The target is a bacterial thioesterase superfamily protein.

Target sequence: MGAQGFLKGAALHRVELDVRVADLNYGNHLGNDSVLAYFHQGRVALLEGLGWSELDVGGAGLIMRSSEVDYRAQALLFDKLQLDIGVAMSARARCRFEYRLARPRDRVLIATGITSMAFFDYGRQRAARPPAQFVNRIDQLNRV

Starting binder sequence: MTVFDFRLRVDVTAPDAGDAGVESATAELTRIRDDPDEPGLRTATVTATILTRDGRRTTRQMEIAYYADDGHDLEDIADIAIALAVRELR

The predicted pose of the binder on its target:
């Protein structure tokens, strides 16, 4: 299962990122925790562009169940990176975000990732079904 | 009312990029109760324990409601408890 099969030639959202001093690990490379933070930034940005937040995607929010990251190459201070993000509904009434982080200057793939999300009604403190508005919108966007 | 006693342990290492500072997390789901007034609604008692990279250990017990026919398994409920506990560290 790779990001390409999920991202079907185009991402739903793209974020441009500069590697900052605060993003470096002790060895002066982009840290693994920073990659995860970049993924989180992209996820929030995608949702915000659709009129939602992680707390509310049409009547329930999102909560992360699991993540997988494949670290492919190192990035250095001041590198300019592109993060492509997609989302699709998955089995058992969940959704899945996919991430592709690359350095365009030399076309190097830095990392890929997948996060599996469940739906939660934060107001009622209750596990939730996926909101219909969210499902319909995500399915429509993936049809293109 | 039906009460199920059991133990489900879920371990998570480095659970989320937005939760920097968490080394590991576990959840124990110990009880499920049917709601006496609403058919199909259940409440799970879950204890989440979070270990941060600075060695601090935080434990939180919570109750999470869910509908039995919504397709959630118990690992989903445990994962939600962990995520809620991690959010409270921020």
């Amino acid at each position: 299962m790779g990001a390409q099969g999920f991202l079907k030639g185009a991402a739903l959202h793209r974020v441009e990122l500069d590697v900052r001093v605060a993003d470096l690990n002790y060895g002066n490379h982009l840290g693994n925790d920073s990659v995860l933070a970049y993924f989180h930034q992209g996820r929030v940005a995608l949702l915000e562009g659709l009129g939602w937040s992680e707390l509310d995607v049409g009547g329930a929010g999102l909560i992360m169940r699991s993540s997988e990251v494949d670290y492919r190459a190192q990035a250095l201070l001041f590198d300019k990176l592109q993060l492509d993000i997609g989302v699709a509904m998955s089995a058992r009434a969940r959704c899945r975000f996919e991430y592709r982080l690359a350095r365009p200057r030399d076309r190097v793939l830095i990392a890929t990732g997948i996060t599996s999300m469940a739906f939660f009604d934060y107001g009622r403190q209750r596990a939730a079904r996926p909101p219909a508005q969210f499902v319909n919108r995500i399915d429509q966007l993936n049809r293109v | 009312m039906t009460v199920f006693d059991f133990r489900l342990r879920v371990d998570v290492t480095a659970p989320d990029a937005g939760d920097a500072g968490v080394e590991s997390a576990t959840a124990e789901l110990t009880r499920i109760r049917d709601d006496p007034d609403e058919p199909g609604l259940r409440t799970a008692t879950v204890t989440a324990t979070i270990l941060t990279r600075d060695g601090r250990r935080t434990t939180r017990q919570m109750e999470i409601a869910y509908y039995a026919d919504d397709g959630h398994d118990l690992e989903d409920i445990a994962d939600i408890a962990i995520a809620l506990a991690v959010r409270e560290l921020r």

All structures and binding effects described here come from computation, not from experiment.

The first candidate makes the replacement Ala65→Pro in a binder strand. The starting design has no reliable placement on the target, so the alanine has no known contacts. The modelled interface improves, and this becomes the best design so far. Pro65 rests against target Arg126 and forms a backbone hydrogen bond with target Ala127. Proline may hold the strand in a shape suited to that pairing.

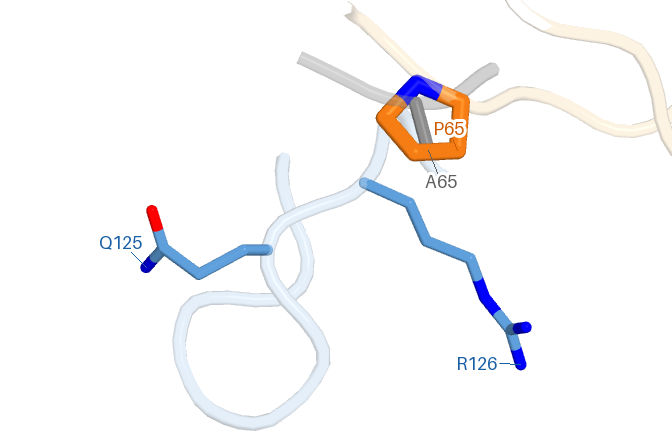
Ala65→Pro near target Gln125 and Arg126, with the old side chain gray, the new one orange and target residues blue. Only one of the repeated predictions is pictured each time, with dashes for its possible hydrogen bonds; the text goes by what most predictions agree on, which may be fewer bonds.

Ile80→Pro + Leu84→Phe alters the binder's helix, where Ile80 lies against target Ala118, Phe120 and Ala127, and Leu84 against target Ile63 and Phe120. The candidate falls far behind in the prediction and cannot be placed reliably. Proline could break the helix, or phenylalanine could crowd this hydrophobic patch.

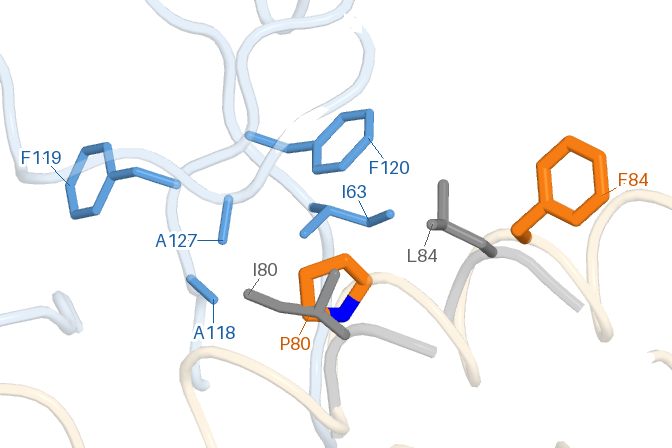
Ile80→Pro + Leu84→Phe, overlaid on the earlier pose, by target Ile63, Ala118, Phe120 and Ala127.

Asp16→Val + His72→Asn changes binder loops. Asp16 contacts target Met64, while His72 leans on target Ala127 and hydrogen-bonds to the backbone of target Ala128. Predicted affinity rises, and both replacements are kept. Val16 only grazes Met64, and Asn72 preserves the hydrogen bond. Binder Asp69 and Asp73 gain salt bridges to target Arg129 and Arg94 respectively, and binder Asp70 settles against Ala128. The smaller asparagine may let this acidic loop sit closer, though the valine could also contribute.

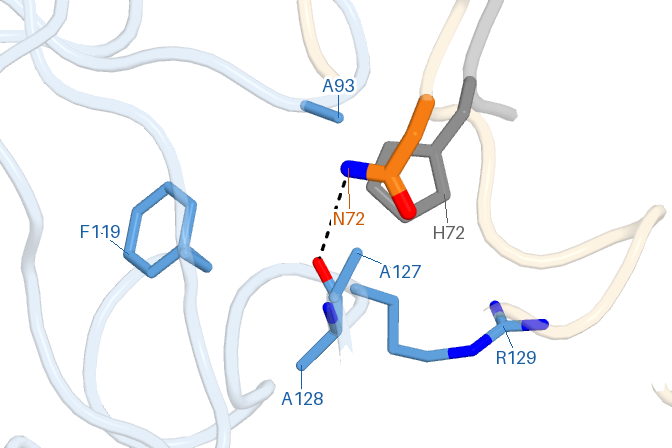
His72→Asn beside target Ala127, Ala128 and Arg129.

In Ala14→Gly + Ala83→Glu, the binder's Ala14 just brushes target Ser67, and its Ala83 sits against target Ile63. The modelled interface deteriorates. Gly14 has no lasting contact, and Glu83 still meets Ile63. Binder Asp73 gains a salt bridge to target Arg92, but the binder loses packing from Asp70 to Ala128, Ile80 to Ala118 and Leu84 to Ile63. A charge beside the hydrophobic patch is a plausible cause, as is a looser loop.

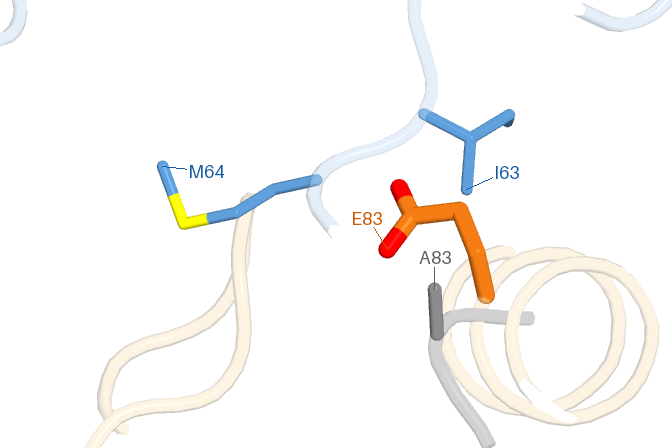
Ala83→Glu next to target Ile63 and Met64.

Asp76→Ile + Ile80→Arg replaces a helix aspartate that forms salt bridges with target Arg65 and Arg94, along with the isoleucine on the hydrophobic patch. Predicted affinity falls sharply, and no dependable pose remains. Either change could explain it: one removes an acid from between arginines, and the other puts a positive charge on a nonpolar surface.

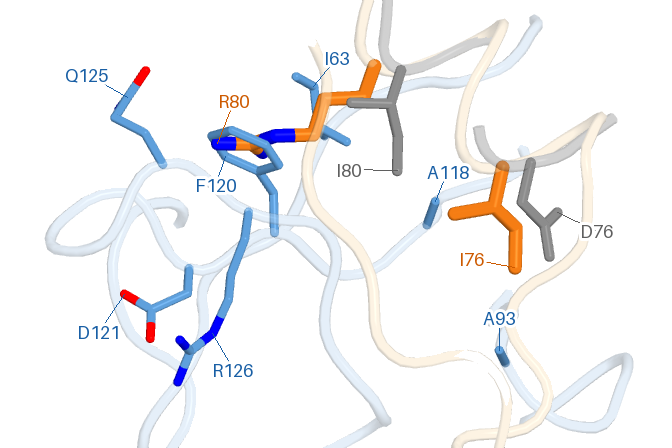
Asp76→Ile + Ile80→Arg, overlaid on the earlier pose, with target Ile63, Ala118 and Phe120.

Asp70→Glu + Asn72→Ala returns to the acidic loop. Binder Asp70 touches target Ala128 and forms a salt bridge with target Arg129, while binder Asn72 hydrogen-bonds to the Ala128 backbone. This pair comes out far behind in the prediction, without a settled pose. Glutamate keeps the charge, so its extra length or the loss of asparagine's polar side chain may be responsible.

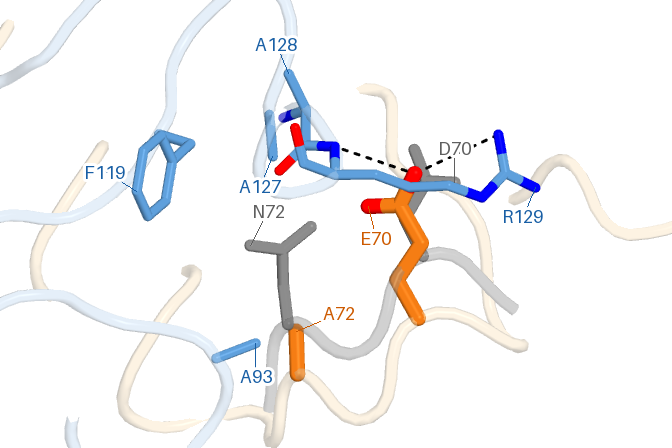
Asp70→Glu + Asn72→Ala near target Ala127, Ala128 and Arg129.

With Pro15→Trp + Tyr67→Glu, the binder gives up a proline whose backbone hydrogen-bonds to target Ser67 and a tyrosine lying against target Arg126. The candidate is behind in the prediction. Trp15 keeps a backbone bond to Ser67, Glu67 forms salt bridges with Arg126 and Arg129, and binder Glu38 also reaches Arg126. However, binder Asp70 loses its hold on Ala128 and Arg129, and binder Asp76 its packing against Arg94. The new charge pairs may simply compete with better-placed ones.

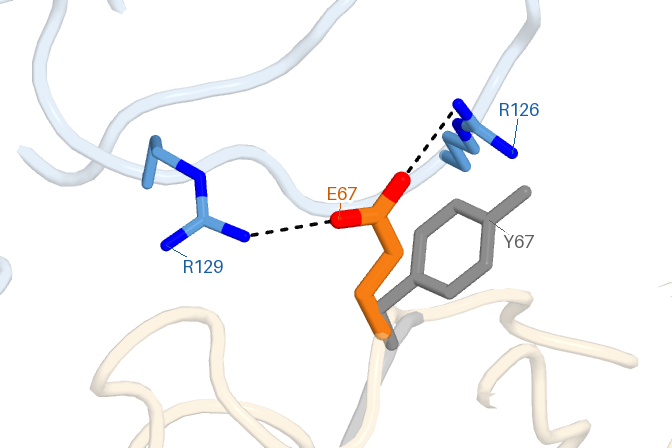
Tyr67→Glu with target Arg126 and Arg129.

Pro15→Asn + Tyr66→Trp changes the same proline and a binder tyrosine that skims target Ala127. Predicted affinity is essentially unchanged, and neither replacement is kept. Asn15 only brushes Ser67, Trp66 meets Ala127 more fully, and binder Pro65 reaches target Gln125. Binder Asp69 loses its salt bridge to Arg129, and Asp76 its packing against Arg94, so gains and losses seem to cancel.

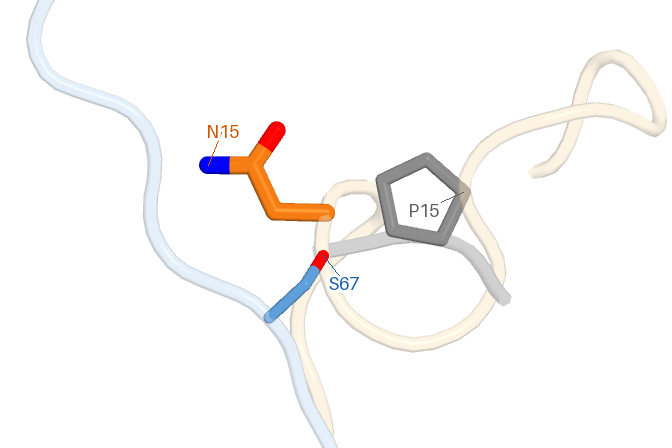
Pro15→Asn beside target Ser67.

Next is Ala20→Met + Asp69→Gln. Binder Ala20 has no regular partner, whereas binder Asp69 holds target Arg129 through a backbone hydrogen bond and a salt bridge. Predicted affinity falls. Met20 finds no partner either, Gln69 merely grazes target Arg92, and binder Asp70 leaves Ala128. A loosened acidic loop is the likelier explanation, although the previous candidate loses the same salt bridge at no net cost.

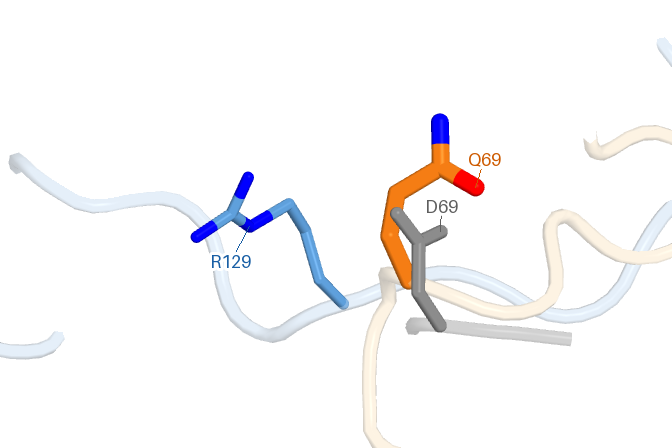
Asp69→Gln near target Arg129.

Asp70→Trp + Glu75→Asp involves two binder acids: Asp70, paired with target Arg129, and the helix residue Glu75, paired with target Arg94. The modelled interface deteriorates badly, and the binder's position becomes uncertain. Tryptophan trades a charge for a bulky ring, while the shorter acid at 75 may fall short of its arginine.

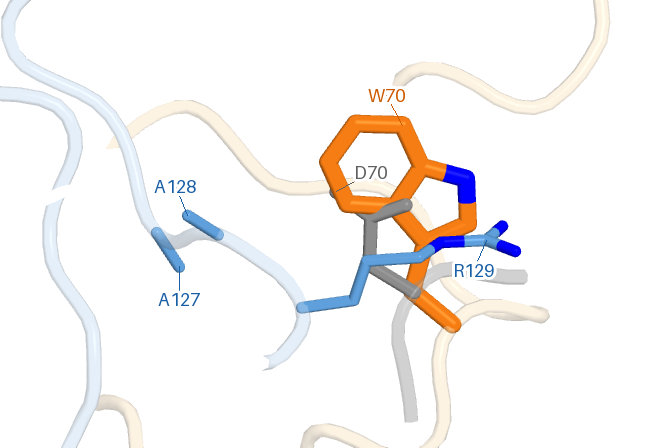
Asp70→Trp by target Ala127, Ala128 and Arg129.

Leu84→Lys changes only the helix leucine that contacts target Ile63 and Phe120. The prediction puts it far behind, with no trustworthy pose. This loss belongs to position 84 alone, and suggests that the patch needs a nonpolar partner there. Burying lysine's charge would be costly.

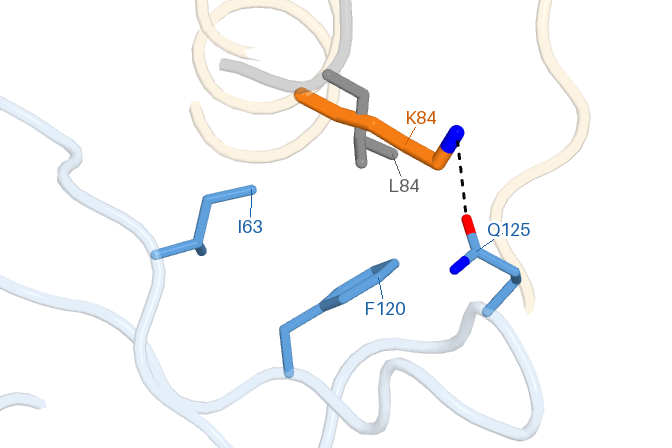
Leu84→Lys facing target Ile63 and Phe120.

Gly71→Asn gives a side chain to a binder loop residue that lightly touches target Arg92 and Ala93. Predicted affinity drops steeply, and the binder no longer docks reliably. Such light contacts do not explain the loss. Glycine may permit a tight turn, or occupy a spot with no room for anything larger.

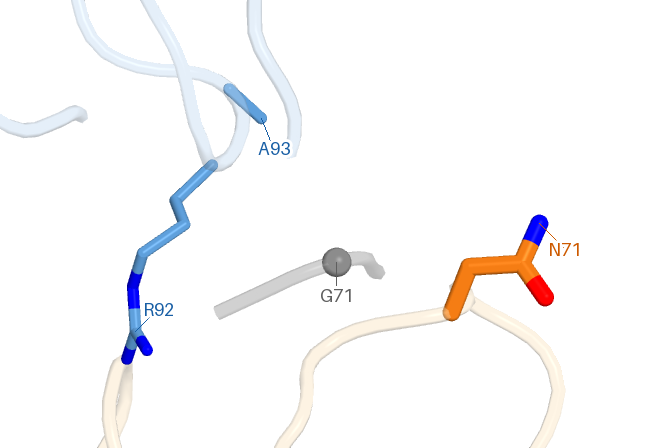
Gly71→Asn near target Arg92 and Ala93.

Val12→Tyr + Ile80→Met pairs a binder strand residue lacking steady target contact with the isoleucine against target Ala118, Phe120 and Ala127. The candidate trails by a wide margin in the prediction and has no clear pose. Methionine is hydrophobic too, so the patch may favor isoleucine's branched shape, but the tyrosine could instead disturb the binder's fold.

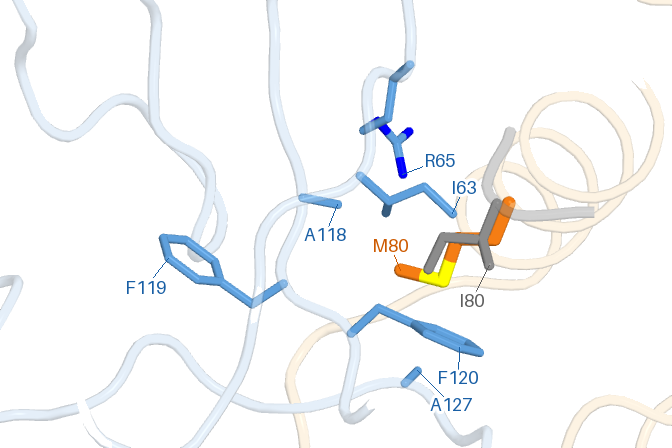
Ile80→Met among target Ile63, Ala118, Phe120 and Ala127.

Pro65→Asn + Asp70→Ile replaces the binder proline that meets target Arg126 and Ala127 and the aspartate that meets target Ala128 and Arg129. The modelled interface deteriorates severely, leaving no reliable placement. Losing the proline might suffice, since the starting design with alanine there also lacks a pose, but isoleucine removes a salt bridge as well.

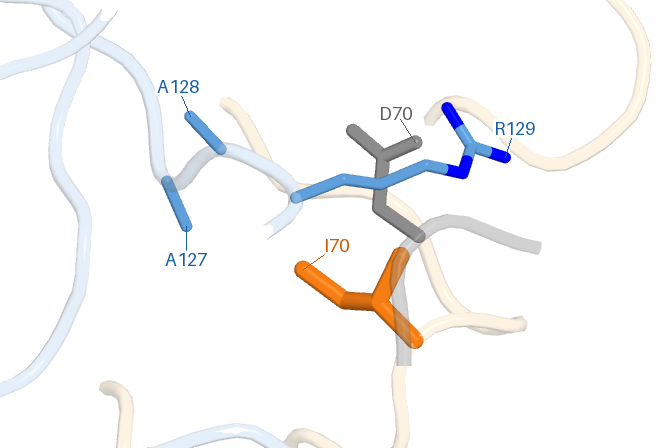
Asp70→Ile beside target Ala127, Ala128 and Arg129.

In Ala17→Asp + Asp79→Phe, the binder's loop alanine touches target Met64, and its helix aspartate forms a salt bridge with target Arg65. Predicted affinity rises greatly, and both replacements enter the best design so far. Asp17 contacts target His40 and Met64 and forms a salt bridge with target Arg43, despite the nearby negative charge of target Glu54. Phe79 lies against Arg65.

The pose also shifts. Binder Asp73 now pairs with Arg65, Asp76 reaches Ala118, and Arg87 meets target Leu55, while Asp69 releases Arg129 and Asp70 leaves Ala128. The gain may come from the new anchor at Arg43, from an aromatic ring covering Arg65 while other acids balance its charge, or from both.

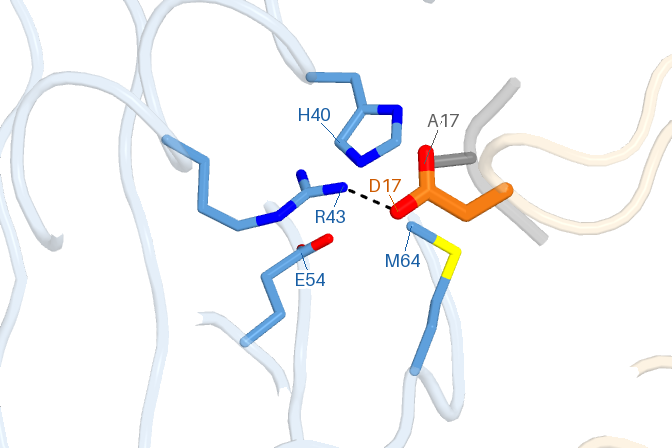
Ala17→Asp with target His40, Arg43, Glu54 and Met64.

Asp70→Lys + Gly71→Arg changes the binder aspartate still paired with target Arg129 and the glycine skimming target Arg92, Ala93 and Arg94. This candidate lands far behind in the prediction and cannot be positioned with confidence. Repulsion from the target's arginines is plausible, though losing the glycine could be enough, as Gly71→Asn suggests.

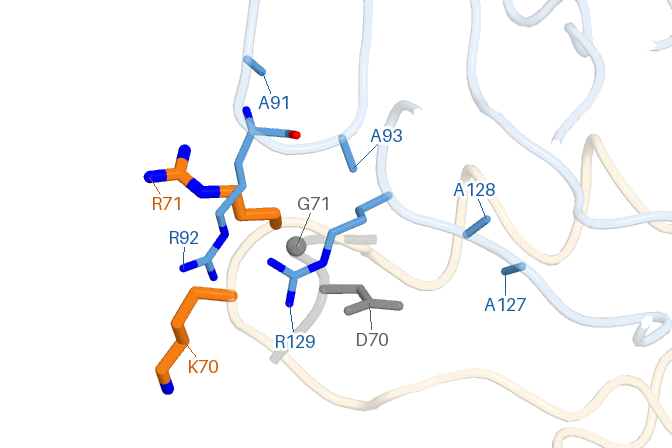
Asp70→Lys + Gly71→Arg, overlaid on the earlier pose, near target Arg92, Ala93 and Arg129.

Met1→Gly + Ala20→Pro concerns two binder loop residues with no consistent target contact. The modelled interface holds level, and the pair is not adopted. Neither new residue engages the target, which probably explains the indifference.

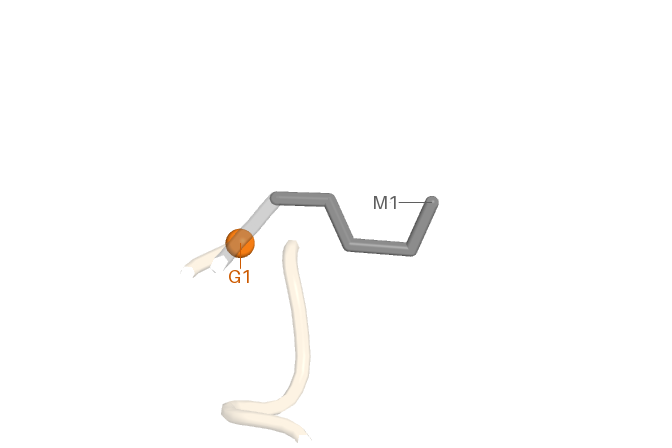
Met1→Gly, with no target residue close enough to draw.

Asp19→Asn + Val86→Ile changes a loop residue and a helix residue of the binder, both without lasting target contacts. Predicted affinity stays about the same, so the best design so far stands. The new side chains also stay clear of the target. Binder Asp17 loses its contact with target His40, apparently at little cost.

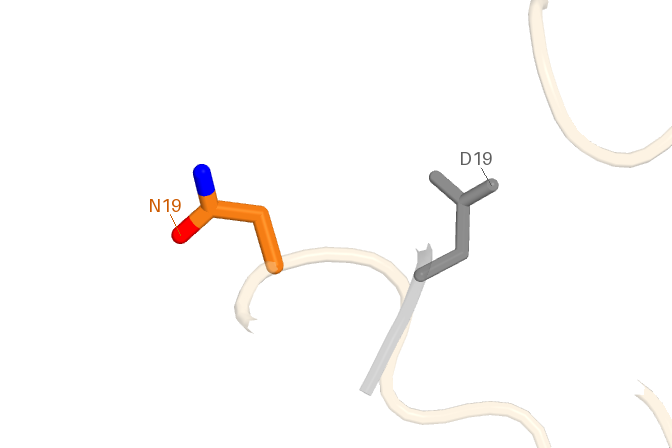
Asp19→Asn, with the old binder overlaid on the new pose and no target residue near enough to draw.

Ile64→Phe enlarges a binder strand residue that just reaches target Phe120 and Ala127. The modelled interface deteriorates greatly. Phe64 makes fuller contact with Phe120, but binder Arg87 loses target Leu55. These contacts hardly account for so large a drop; the ring may wedge the neighboring helix out of position.

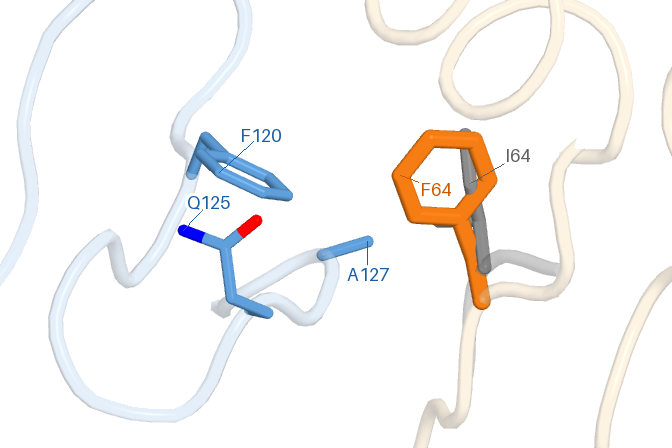
Ile64→Phe near target Phe120, Gln125 and Ala127.

The best design overall carries Asp16→Val + Ala17→Asp + Ala65→Pro + His72→Asn + Asp79→Phe. It comes out far ahead of the start in the prediction, with a confidently modelled interface.

Final binder sequence: MTVFDFRLRVDVTAPVDGDAGVESATAELTRIRDDPDEPGLRTATVTATILTRDGRRTTRQMEIPYYADDGNDLEDIAFIAIALAVRELR

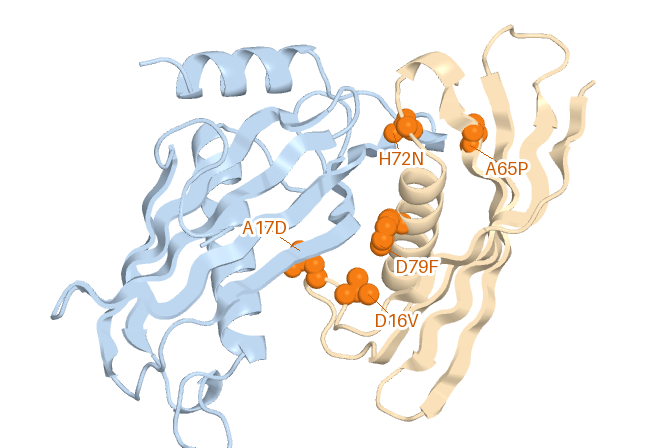
The whole final complex, with the target pale blue, the binder pale orange and side chains that differ from the start as orange spheres.

The predictions favor a binder that covers the target's hydrophobic patch and offers acids to the arginines around it. Binder Ile80, Ala83 and Leu84 supply nonpolar side chains for target Ile63, Phe120 and Ala127. Binder Pro65 pairs its backbone with Ala127 and, with Tyr67, rests against target Arg126. Among the binder's acids, Asp17 meets Arg43, Asp70 meets Arg129, Glu75 meets Arg65, and Asp73 and Asp76 each bridge Arg65 and Arg94. Binder Phe79 adds a ring against Arg65, and Arg87 touches target Leu55.

The clearest evidence, from single replacements, favors proline at binder position 65 and glycine at 71, and argues against lysine at 84 and phenylalanine at 64. Every candidate that changes Asp70 or Ile80 falls far behind in the prediction, so both look worth keeping, though each is only ever changed alongside another residue. The predictions also discourage charges on the hydrophobic patch, positive residues in the acidic loop, and new salt bridges that displace existing ones.